# Nanobody design against a DUF6858 family protein

The target is a DUF6858 family protein from Acidithiobacillaceae.

Target sequence: MQQKTINEKFPIYYQEIMKGSTPYRNITEIVDALKAVLVKNPSSQIIAVFDLHDHVQQRGGKIADGILGAQTLLFCVANAIPHADIVALRPRSIGVTEFGDRFVLNFLEAPAQPVTDIMLALVEAVA

Starting nanobody, numbered sequentially rather than by an antibody scheme: QVQLVESGGGLVQPGRSLRLSCAASGYTSALLVMAWYRQAPGKQRELVASILISGRAFYADSVKGRFTISRDNGKNTVYLQMNSLKPEDTAVYYCNVYGSDYWGQGTQVTVSS

Predicted starting complex, target first:
Amino acid sequence: MQQKTINEKFPIYYQEIMKGSTPYRNITEIVDALKAVLVKNPSSQIIAVFDLHDHVQQRGGKIADGILGAQTLLFCVANAIPHADIVALRPRSIGVTEFGDRFVLNFLEAPAQPVTDIMLALVEAVA
Amino acid sequence: QVQLVESGGGLVQPGRSLRLSCAASGYTSALLVMAWYRQAPGKQRELVASILISGRAFYADSVKGRFTISRDNGKNTVYLQMNSLKPEDTAVYYCNVYGSDYWGQGTQVTVSS
């Protein structure tokens, strides 16, 4: 898994997964696999799967050629709101983009290393 | 409910080694992330090392090259091999699973001449 910086400031982790190297045939299958792994972790809760591709299409927006699907898995890994800053930082999300030949999974680095570690483990489990 | 039991601490001279163990119970499957923390008197608890279910490990700068974290997924057990121990490593060591409010009693490591 690699890290890069978006706009010189925002580190993301990303992983490409070639369809020939994985049992997952479409975006629904790999998102379901992420959900299955996540629910094994204590205090983890799935909030939603947001279909960004459908949302953009319904609004008449542009989708780059080659993108067949885009979904965001929203989830929490803790069960508290200790202060207001937390609301900007949670829930966490993992993006999944489907192309003809591959999936791309990505997420923003979390400020707390243990949260980033959980997100790394989730992506590694389906890669 | 999750229970975490740390062991393997002791009093050792600088430059010596210790191996800590932590058994996690109350789970039916392997945990995604297990970690070691430590707390010295008068200091905040700090992350020492973490290990993903894949075996990938991360370390605090202060212990890199000296400590090795490992795990046995079949037993939900995490280990910390501590080599080249320094007086600054003196602390109570705890294992934890992120998101757990449970902290056991920990295991005392004392490094002193």
């Amino acid at each position: 898994m690699q890290q890069k910086t978006i706009n010189e400031k925002f580190p993301i982790y990303y992983q490409e997964i070639m369809k020939g190297s994985t049992p997952y045939r479409n975006i629904t299958e790999i998102v379901d696999a992420l959900k299955a792994v996540l629910v094994k972790n204590p205090s983890s809760q799935i909030i939603a799967v947001f279909d960004l591709h459908d949302h953009v299409q319904q609004r008449g927006g542009k989708i780059a050629d080659g993108i067949l699907g885009a979904q965001t898995l929203l989830f929490c890994v803790a069960n508290a709101i200790p202060h207001a800053d937390i609301v900007a930082l949670r829930p966490r999300s993992i993006g999944v983009t489907e192309f003809g030949d591959r999936f791309v999974l990505n997420f923003l680095e979390a400020p707390a290393q243990p949260v980033t570690d959980i997100m790394l483990a989730l992506v590694e489990a389906v890669a | 409910q999750v229970q975490l039991v740390e062991s393997g601490g002791g009093l050792v001279q600088p430059g010596r080694s210790l191996r800590l163990s932590c058994a996690a119970s109350g789970y039916t499957s392997a945990l995604l992330v297990m970690a070691w923390y430590r707390q010295a008197p008068g200091k905040q608890r700090e992350l020492v090392a973490s290990i993903l279910i894949s075996g990938r490990a991360f370390y605090a700068d202060s212990v890199k090259g000296r400590f090795t974290i490992s795990r046995d997924n079949g037993k939900n057990t995490v280990y910390l091999q501590m080599n080249s121990l320094k007086p600054e490593d003196t602390a109570v060591y705890y294992c934890n699973v992120y998101g757990s409010d449970y902290w056991g009693q920990g295991t005392q490591v004392t490094v002193s001449s």

Every structure and change in binding described here comes from prediction, not from measurement.

## Contacts along the target's helices and loops

The first candidate carries Arg56→Thr/Phe58→Met in the nanobody's CDR2. In the parent, Arg56 forms a salt bridge with target Glu124, and Phe58 lies against target Asp117 and Leu120. Predicted affinity is lower. No reliable complex emerges, but threonine cannot supply the positive charge, which may be part of the cost.

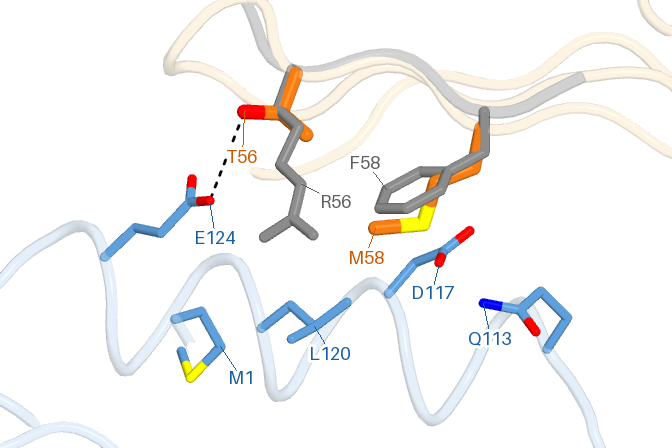
Arg56→Thr/Phe58→Met near target Asp117, Leu120 and Glu124, with old side chains gray, new ones orange and target residues blue. In every panel, a dashed line is a polar contact in that particular model; only those that persist from model to model count as bonds in the text.

Ser29→Tyr/Val97→Trp alters a CDR1 serine that grazes target Lys40 and a CDR3 valine resting on target Pro42. The calculation disfavors the pair. Its binding mode is uncertain, though either large ring could crowd this target loop.

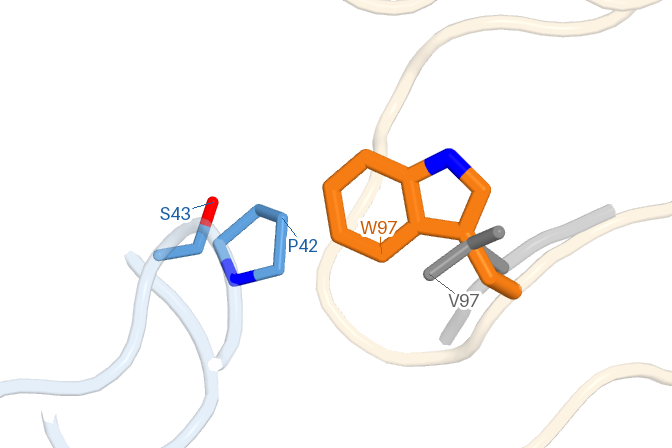
Val97→Trp beside target Pro42 and Ser43.

Tyr27→Leu/Val33→Pro changes CDR1, where Tyr27 meets target Pro42 and Val33 meets target Asp117 and Ile118. This candidate underperforms in silico and cannot be placed with confidence. Proline removes a backbone hydrogen bond donor and might distort the loop.

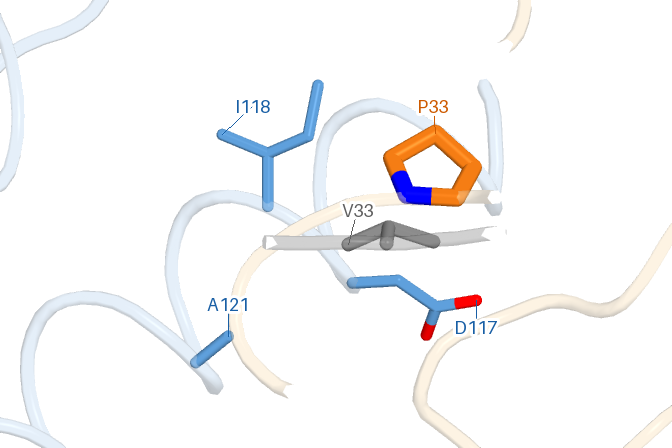
Val33→Pro with target Asp117, Ile118 and Ala121.

Val33→Tyr/Ser50→Lys replaces the same valine and a CDR2 serine that hydrogen bonds to target Asp117. Predicted affinity falls, and the pose is unresolved. Although lysine complements aspartate in charge, both new side chains may be too long for the space.

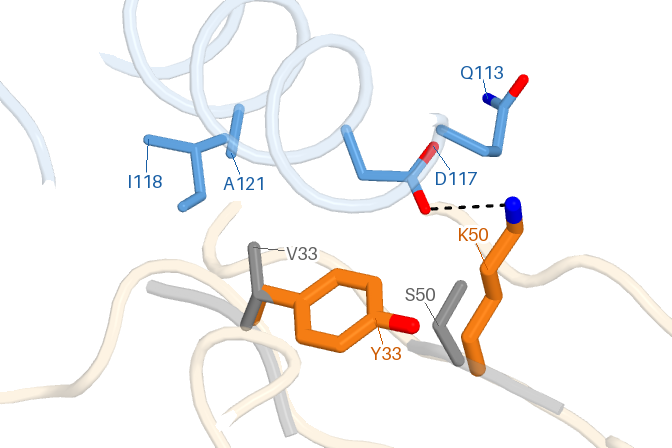
Val33→Tyr/Ser50→Lys near target Gln113, Asp117 and Ile118.

Tyr27→Phe/Leu52→Asp involves the tyrosine on target Pro42 and a CDR2 leucine lying across target Asp117, Leu120 and Ala121. It is disfavored by the calculation, with no dependable geometry. A carboxylate plausibly fits poorly on a nonpolar patch flanked by the target's acidic Asp117 and Glu124.

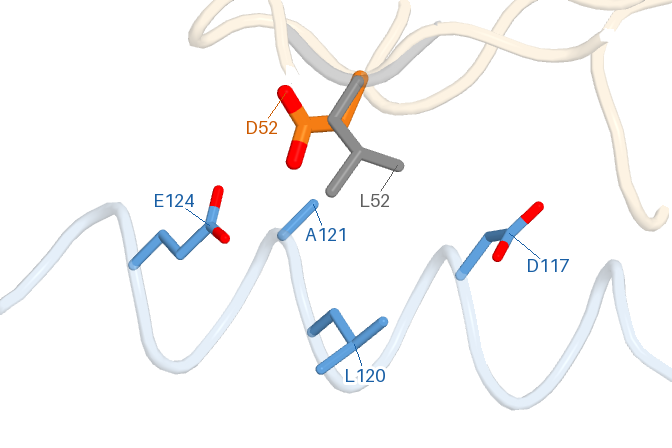
Leu52→Asp, overlaid on the parent's pose, with target Asp117, Leu120, Ala121 and Glu124.

In CDR3, Val97→Ser/Tyr98→Trp changes the valine on target Pro42 and a tyrosine touching target Val77, Pro114, Val115 and Ile118. The candidate underperforms in silico. Its placement is doubtful, but tryptophan may be more than this hydrophobic patch can accommodate. The starting design remains the parent.

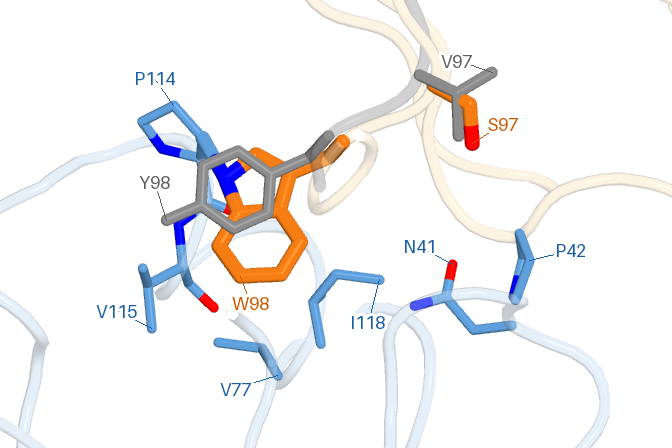
Val97→Ser/Tyr98→Trp among target Pro42, Val77, Pro114, Val115 and Ile118.

## Packing around the target's Pro42 and Ile118

Leu31→Phe alone alters a CDR1 contact with target Pro42. Predicted affinity is essentially unchanged, so the parent stays. Phe31 still rests on the proline, the nanobody's Tyr102 joins it, and Tyr27 hydrogen bonds to the target's Lys40 backbone. Meanwhile Val97 leaves target Pro42 and Tyr98 leaves target Val77, so gains and losses may cancel.

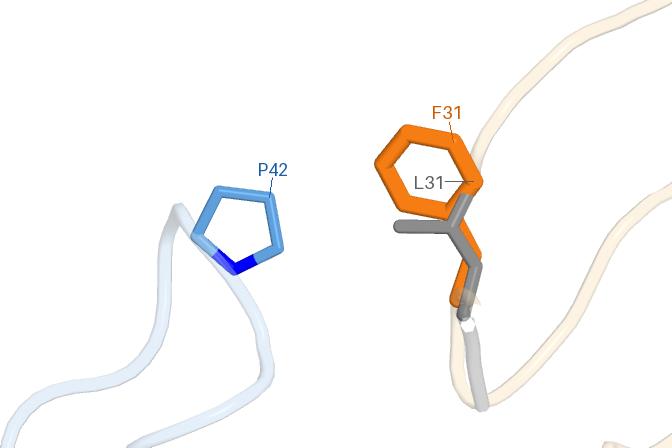
Leu31→Phe against target Pro42.

Leu52→Ile/Gly99→Thr changes the leucine on target Asp117, Leu120 and Ala121, and a CDR3 glycine whose backbone hydrogen bonds to target Ser43. Predicted affinity is higher, and this candidate becomes the parent. Ile52 keeps the leucine's partners, while Thr99 only brushes target Asn41, Pro42 and Ser43. The nanobody's Phe58 trades target Leu120 for Gln113, and Leu32 and Val97 lose packing on target Asn41 and Pro42, respectively. The contacts offer no clear explanation, although β-branched residues might steady the loops.

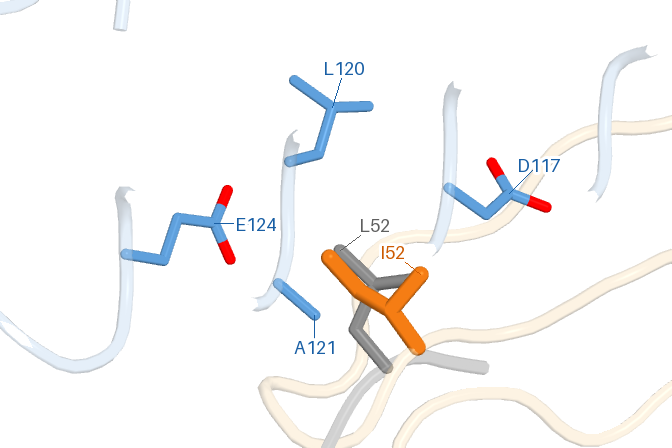
Leu52→Ile with target Asp117, Leu120, Ala121 and Glu124.

Tyr98→Ala removes the CDR3 ring from among target Val77, Pro114, Val115 and Ile118. The candidate outperforms its parent in silico and is carried forward. Ala98 packs only against target Ile118, while the nanobody's Phe58 gains contact with target Asp117 and Leu120. The benefit belongs to this one substitution. Considered alongside the earlier tryptophan, it suggests that a bulky ring here keeps the surfaces from settling together, however many neighbors it touches.

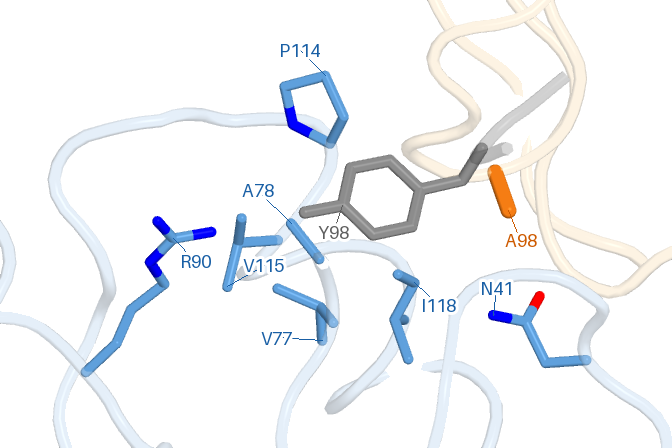
Tyr98→Ala near target Val77, Pro114, Val115 and Ile118.

Leu32→Gly/Ser54→Pro replaces a CDR1 leucine against target Val37 and Ala121, and a CDR2 serine that hydrogen bonds to target Glu124. Predicted affinity is much lower, and no trustworthy pose results. Losing both a hydrophobic side chain and a hydroxyl, while changing backbone flexibility, could account for it.

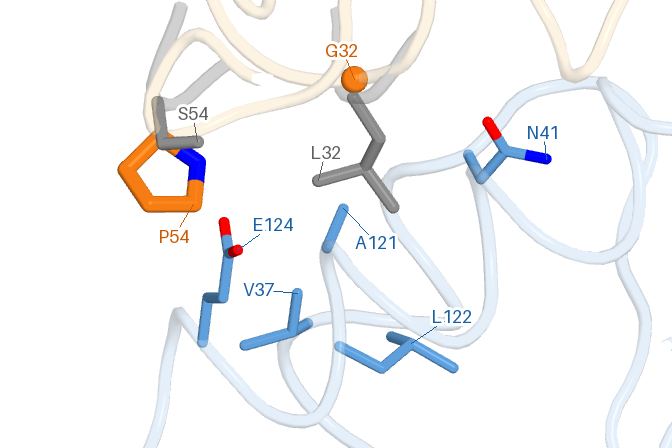
Leu32→Gly/Ser54→Pro, superimposed on the parent's pose, with target Val37, Ala121 and Glu124.

Val33→Tyr/Val97→Met changes the valine on target Asp117 and Ile118, and another that now only skims target Pro42. The calculation strongly disfavors this candidate and leaves its orientation unsettled. Tyr33 again accompanies a loss, consistent with limited room against the target helix.

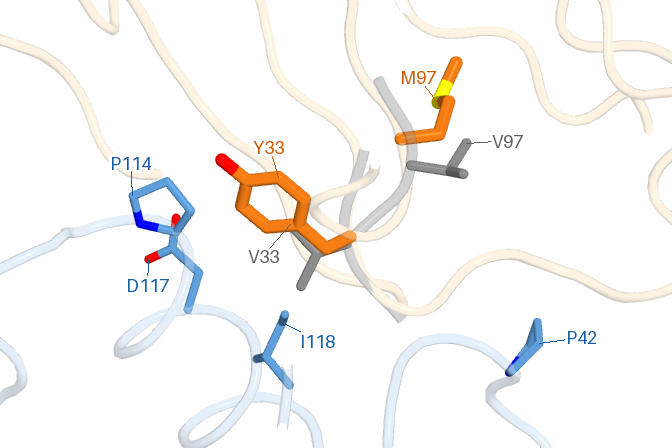
Val33→Tyr/Val97→Met near target Pro42, Asp117 and Ile118.

Leu31→Phe/Ser100→Thr revisits the leucine on target Pro42 and alters a CDR3 serine whose backbone hydrogen bonds to target Ser43. The pair is favored by the calculation and becomes the parent. Phe31 keeps the proline contact, and Thr100 lightly touches target Pro42 and Ser43. The nanobody's Thr99 takes over the Ser43 bond and packs against target Val77 and Val115, while Leu32 loses target Ala121. Because Phe31 was neutral earlier, a reseating of CDR3 by Thr100 is a reasonable inference, though the parents differ.

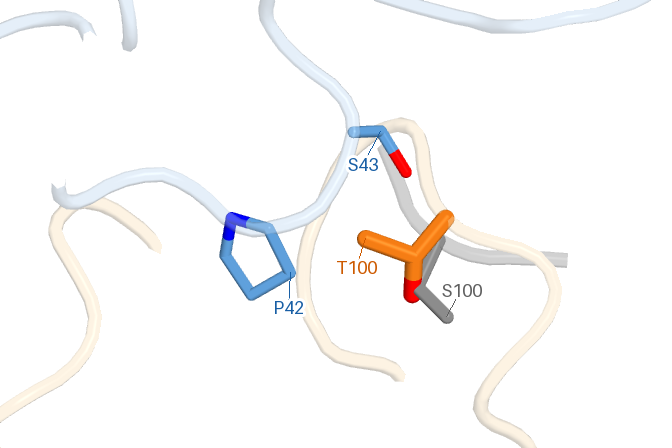
Ser100→Thr beside target Pro42 and Ser43.

## CDR2 and the target's acidic helix

Phe31→Met/Arg56→Met replaces the ring on target Pro42 and the arginine that lies on target Leu120 and pairs with Glu124. Predicted affinity drops. Met31 makes no persistent contact and Met56 only grazes the arginine's partners, although the nanobody's Leu32 regains target Ala121. Either the lost packing or the lost salt bridge could be responsible.

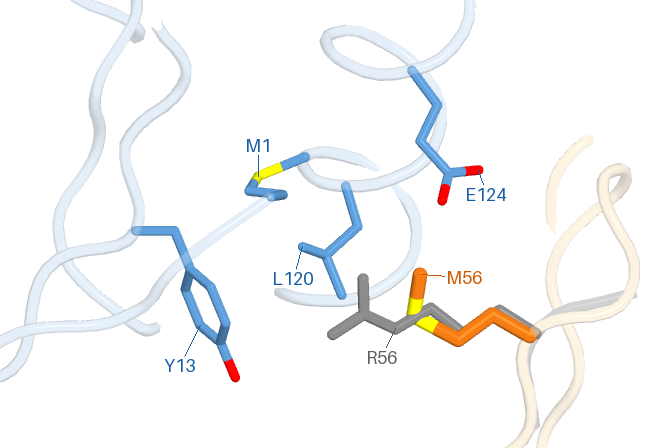
Arg56→Met near target Leu120 and Glu124.

Ser54→His/Phe58→Pro alters the serine bonded to target Glu124 and the phenylalanine now resting on target Gln113. It underperforms badly in silico, with no credible docking arrangement. Histidine may not reproduce the serine's short hydrogen bond, and proline may disturb the CDR2 backbone.

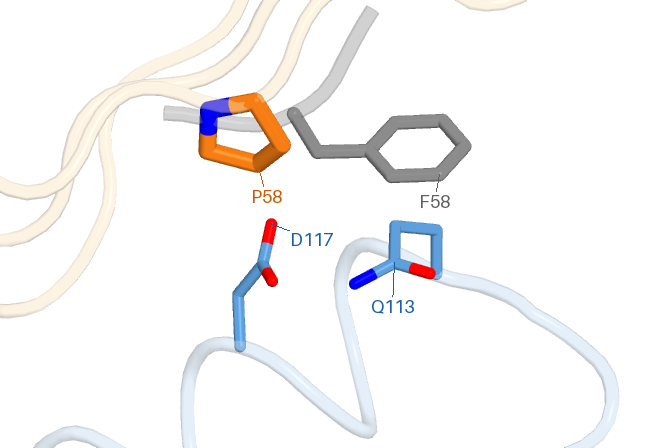
Phe58→Pro with target Gln113 and Asp117.

Ser50→Glu/Thr99→Gly changes the serine bonded to target Asp117 and the threonine that packs on target Val77 and Val115 and hydrogen bonds to target Ser43 and the Val77 backbone. Predicted affinity falls steeply, and the complex is poorly defined. Glutamate probably repels the aspartate, while glycine gives up the threonine's side-chain contacts. Neither charge tried at position 50 has appeared in a favored candidate, so size may matter too.

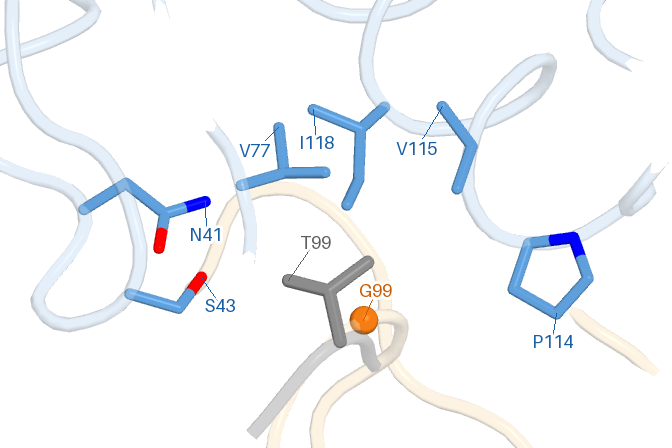
Thr99→Gly near target Ser43, Val77 and Val115.

Ile52→Arg/Phe58→Arg replaces the isoleucine on target Asp117, Leu120 and Ala121, and the ring on target Gln113. The candidate is heavily disfavored by the calculation. Yet both arginines keep that packing and form salt bridges with target Asp117, and Arg52 also pairs with Glu124. CDR1 gains contacts with target Lys40 and Ala121, but the nanobody's Thr99 loses its bond to target Ser43 and its packing on Val77, and framework Leu47 leaves target Pro114. The salt bridges may not repay the cost of stripping water from the charges and shifting CDR3.

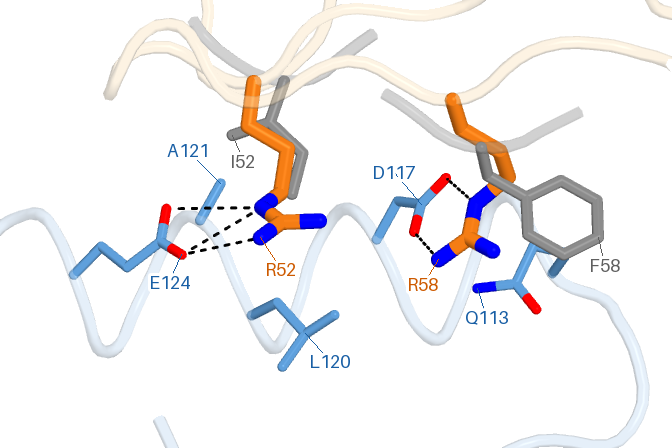
Ile52→Arg/Phe58→Arg with target Gln113, Asp117, Leu120 and Glu124.

Ile52→Asn/Arg56→Met changes the same isoleucine and the arginine paired with target Glu124. Predicted affinity is far lower, and the pose cannot be trusted. Met56 also appeared in a milder loss, which hints that polar asparagine adds a penalty over target Leu120 and Ala121.

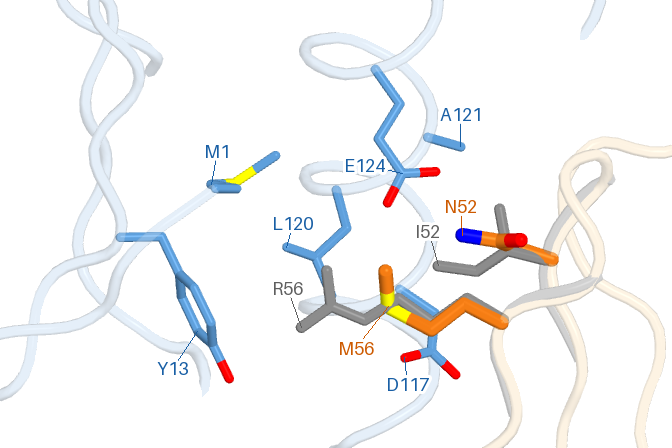
Ile52→Asn/Arg56→Met, laid over the parent's pose, with target Leu120, Ala121 and Glu124.

## CDR1, CDR3 and the target's Pro42 loop

Val33→Ala/Tyr102→Trp alters the valine on target Asp117 and Ile118, and the CDR3 tyrosine on target Pro42. The candidate outperforms the parent in silico and replaces it. Ala33 makes only glancing contact, Trp102 keeps the proline, and packing on target Pro114 passes from the nanobody's Leu47 to Ala98. Less bulk against the helix or a broader ring on the proline could explain the gain, and the two are not separated.

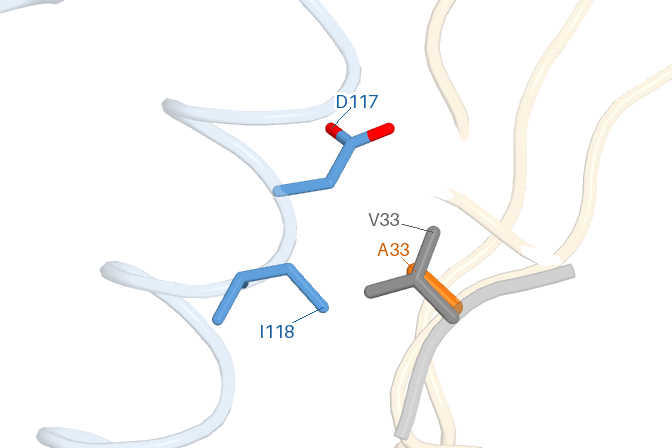
Val33→Ala beside target Asp117 and Ile118.

Thr100→Asp changes a CDR3 residue that now packs on target Pro42. Predicted affinity is sharply lower, and the parent is retained. Asp100 hydrogen bonds to target Ser43, while the nanobody's Leu32 gains a backbone bond to target Asn41 and contact with Leu122. Serine and threonine are both tolerated here, so the likely cost is a charge partly shielded from water, together with lost packing on the proline.

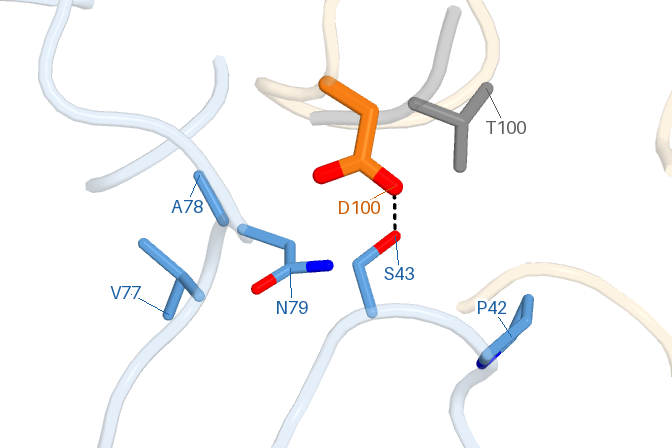
Thr100→Asp near target Pro42, Ser43 and Val77.

## What the target wants from a binder

The best design carries Leu31→Phe/Val33→Ala/Leu52→Ile/Tyr98→Ala/Gly99→Thr/Ser100→Thr/Tyr102→Trp. Its predicted affinity is much higher than that of the starting nanobody, and its interface is modelled with confidence.

Final sequence: QVQLVESGGGLVQPGRSLRLSCAASGYTSAFLAMAWYRQAPGKQRELVASIIISGRAFYADSVKGRFTISRDNGKNTVYLQMNSLKPEDTAVYYCNVATTDWWGQGTQVTVSS

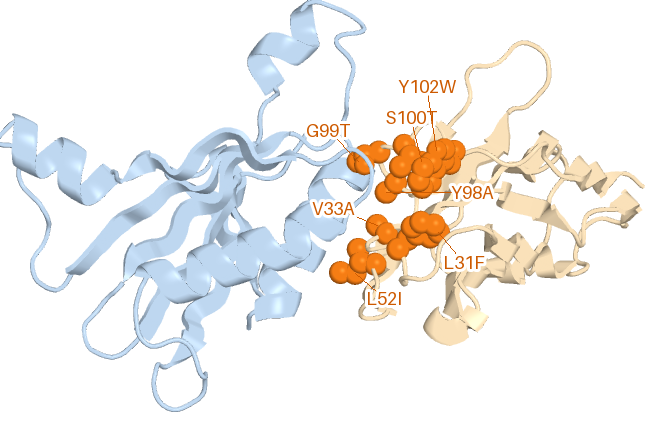
The final complex, with the target pale blue, the nanobody pale orange and side chains that differ from the start as orange spheres.

The predictions favor surrounding target Pro42 with the nanobody's aromatic Tyr27, Phe31 and Trp102 and its uncharged Thr100. They favor aliphatic side chains against the target's helices, with Leu32 on target Val37, Ile118 and Ala121, and Ile52 on target Leu120 and Ala121. Nanobody Leu47 and Phe58 cover target Gln113, and Thr99 both packs on target Val77, Pro114 and Val115 and hydrogen bonds to the Val77 backbone.

At the target's acidic residues, the favored partners are nanobody Ser50 for Asp117, and Ser54 and Arg56 for Glu124. Near target Ile118, small side chains are preferred at nanobody position 98 and probably at 33.

The calculations argue against large rings at those two positions, charged or polar residues at 52, charged residues at 50, aspartate at 100 and prolines in the contacting loops. The evidence is firmest for Ala98 and against Asp100, each tested alone, while the rest comes from paired substitutions and modelled contacts. Overall, the predictions favor a close, uncrowded fit over added salt bridges or hydrogen bonds.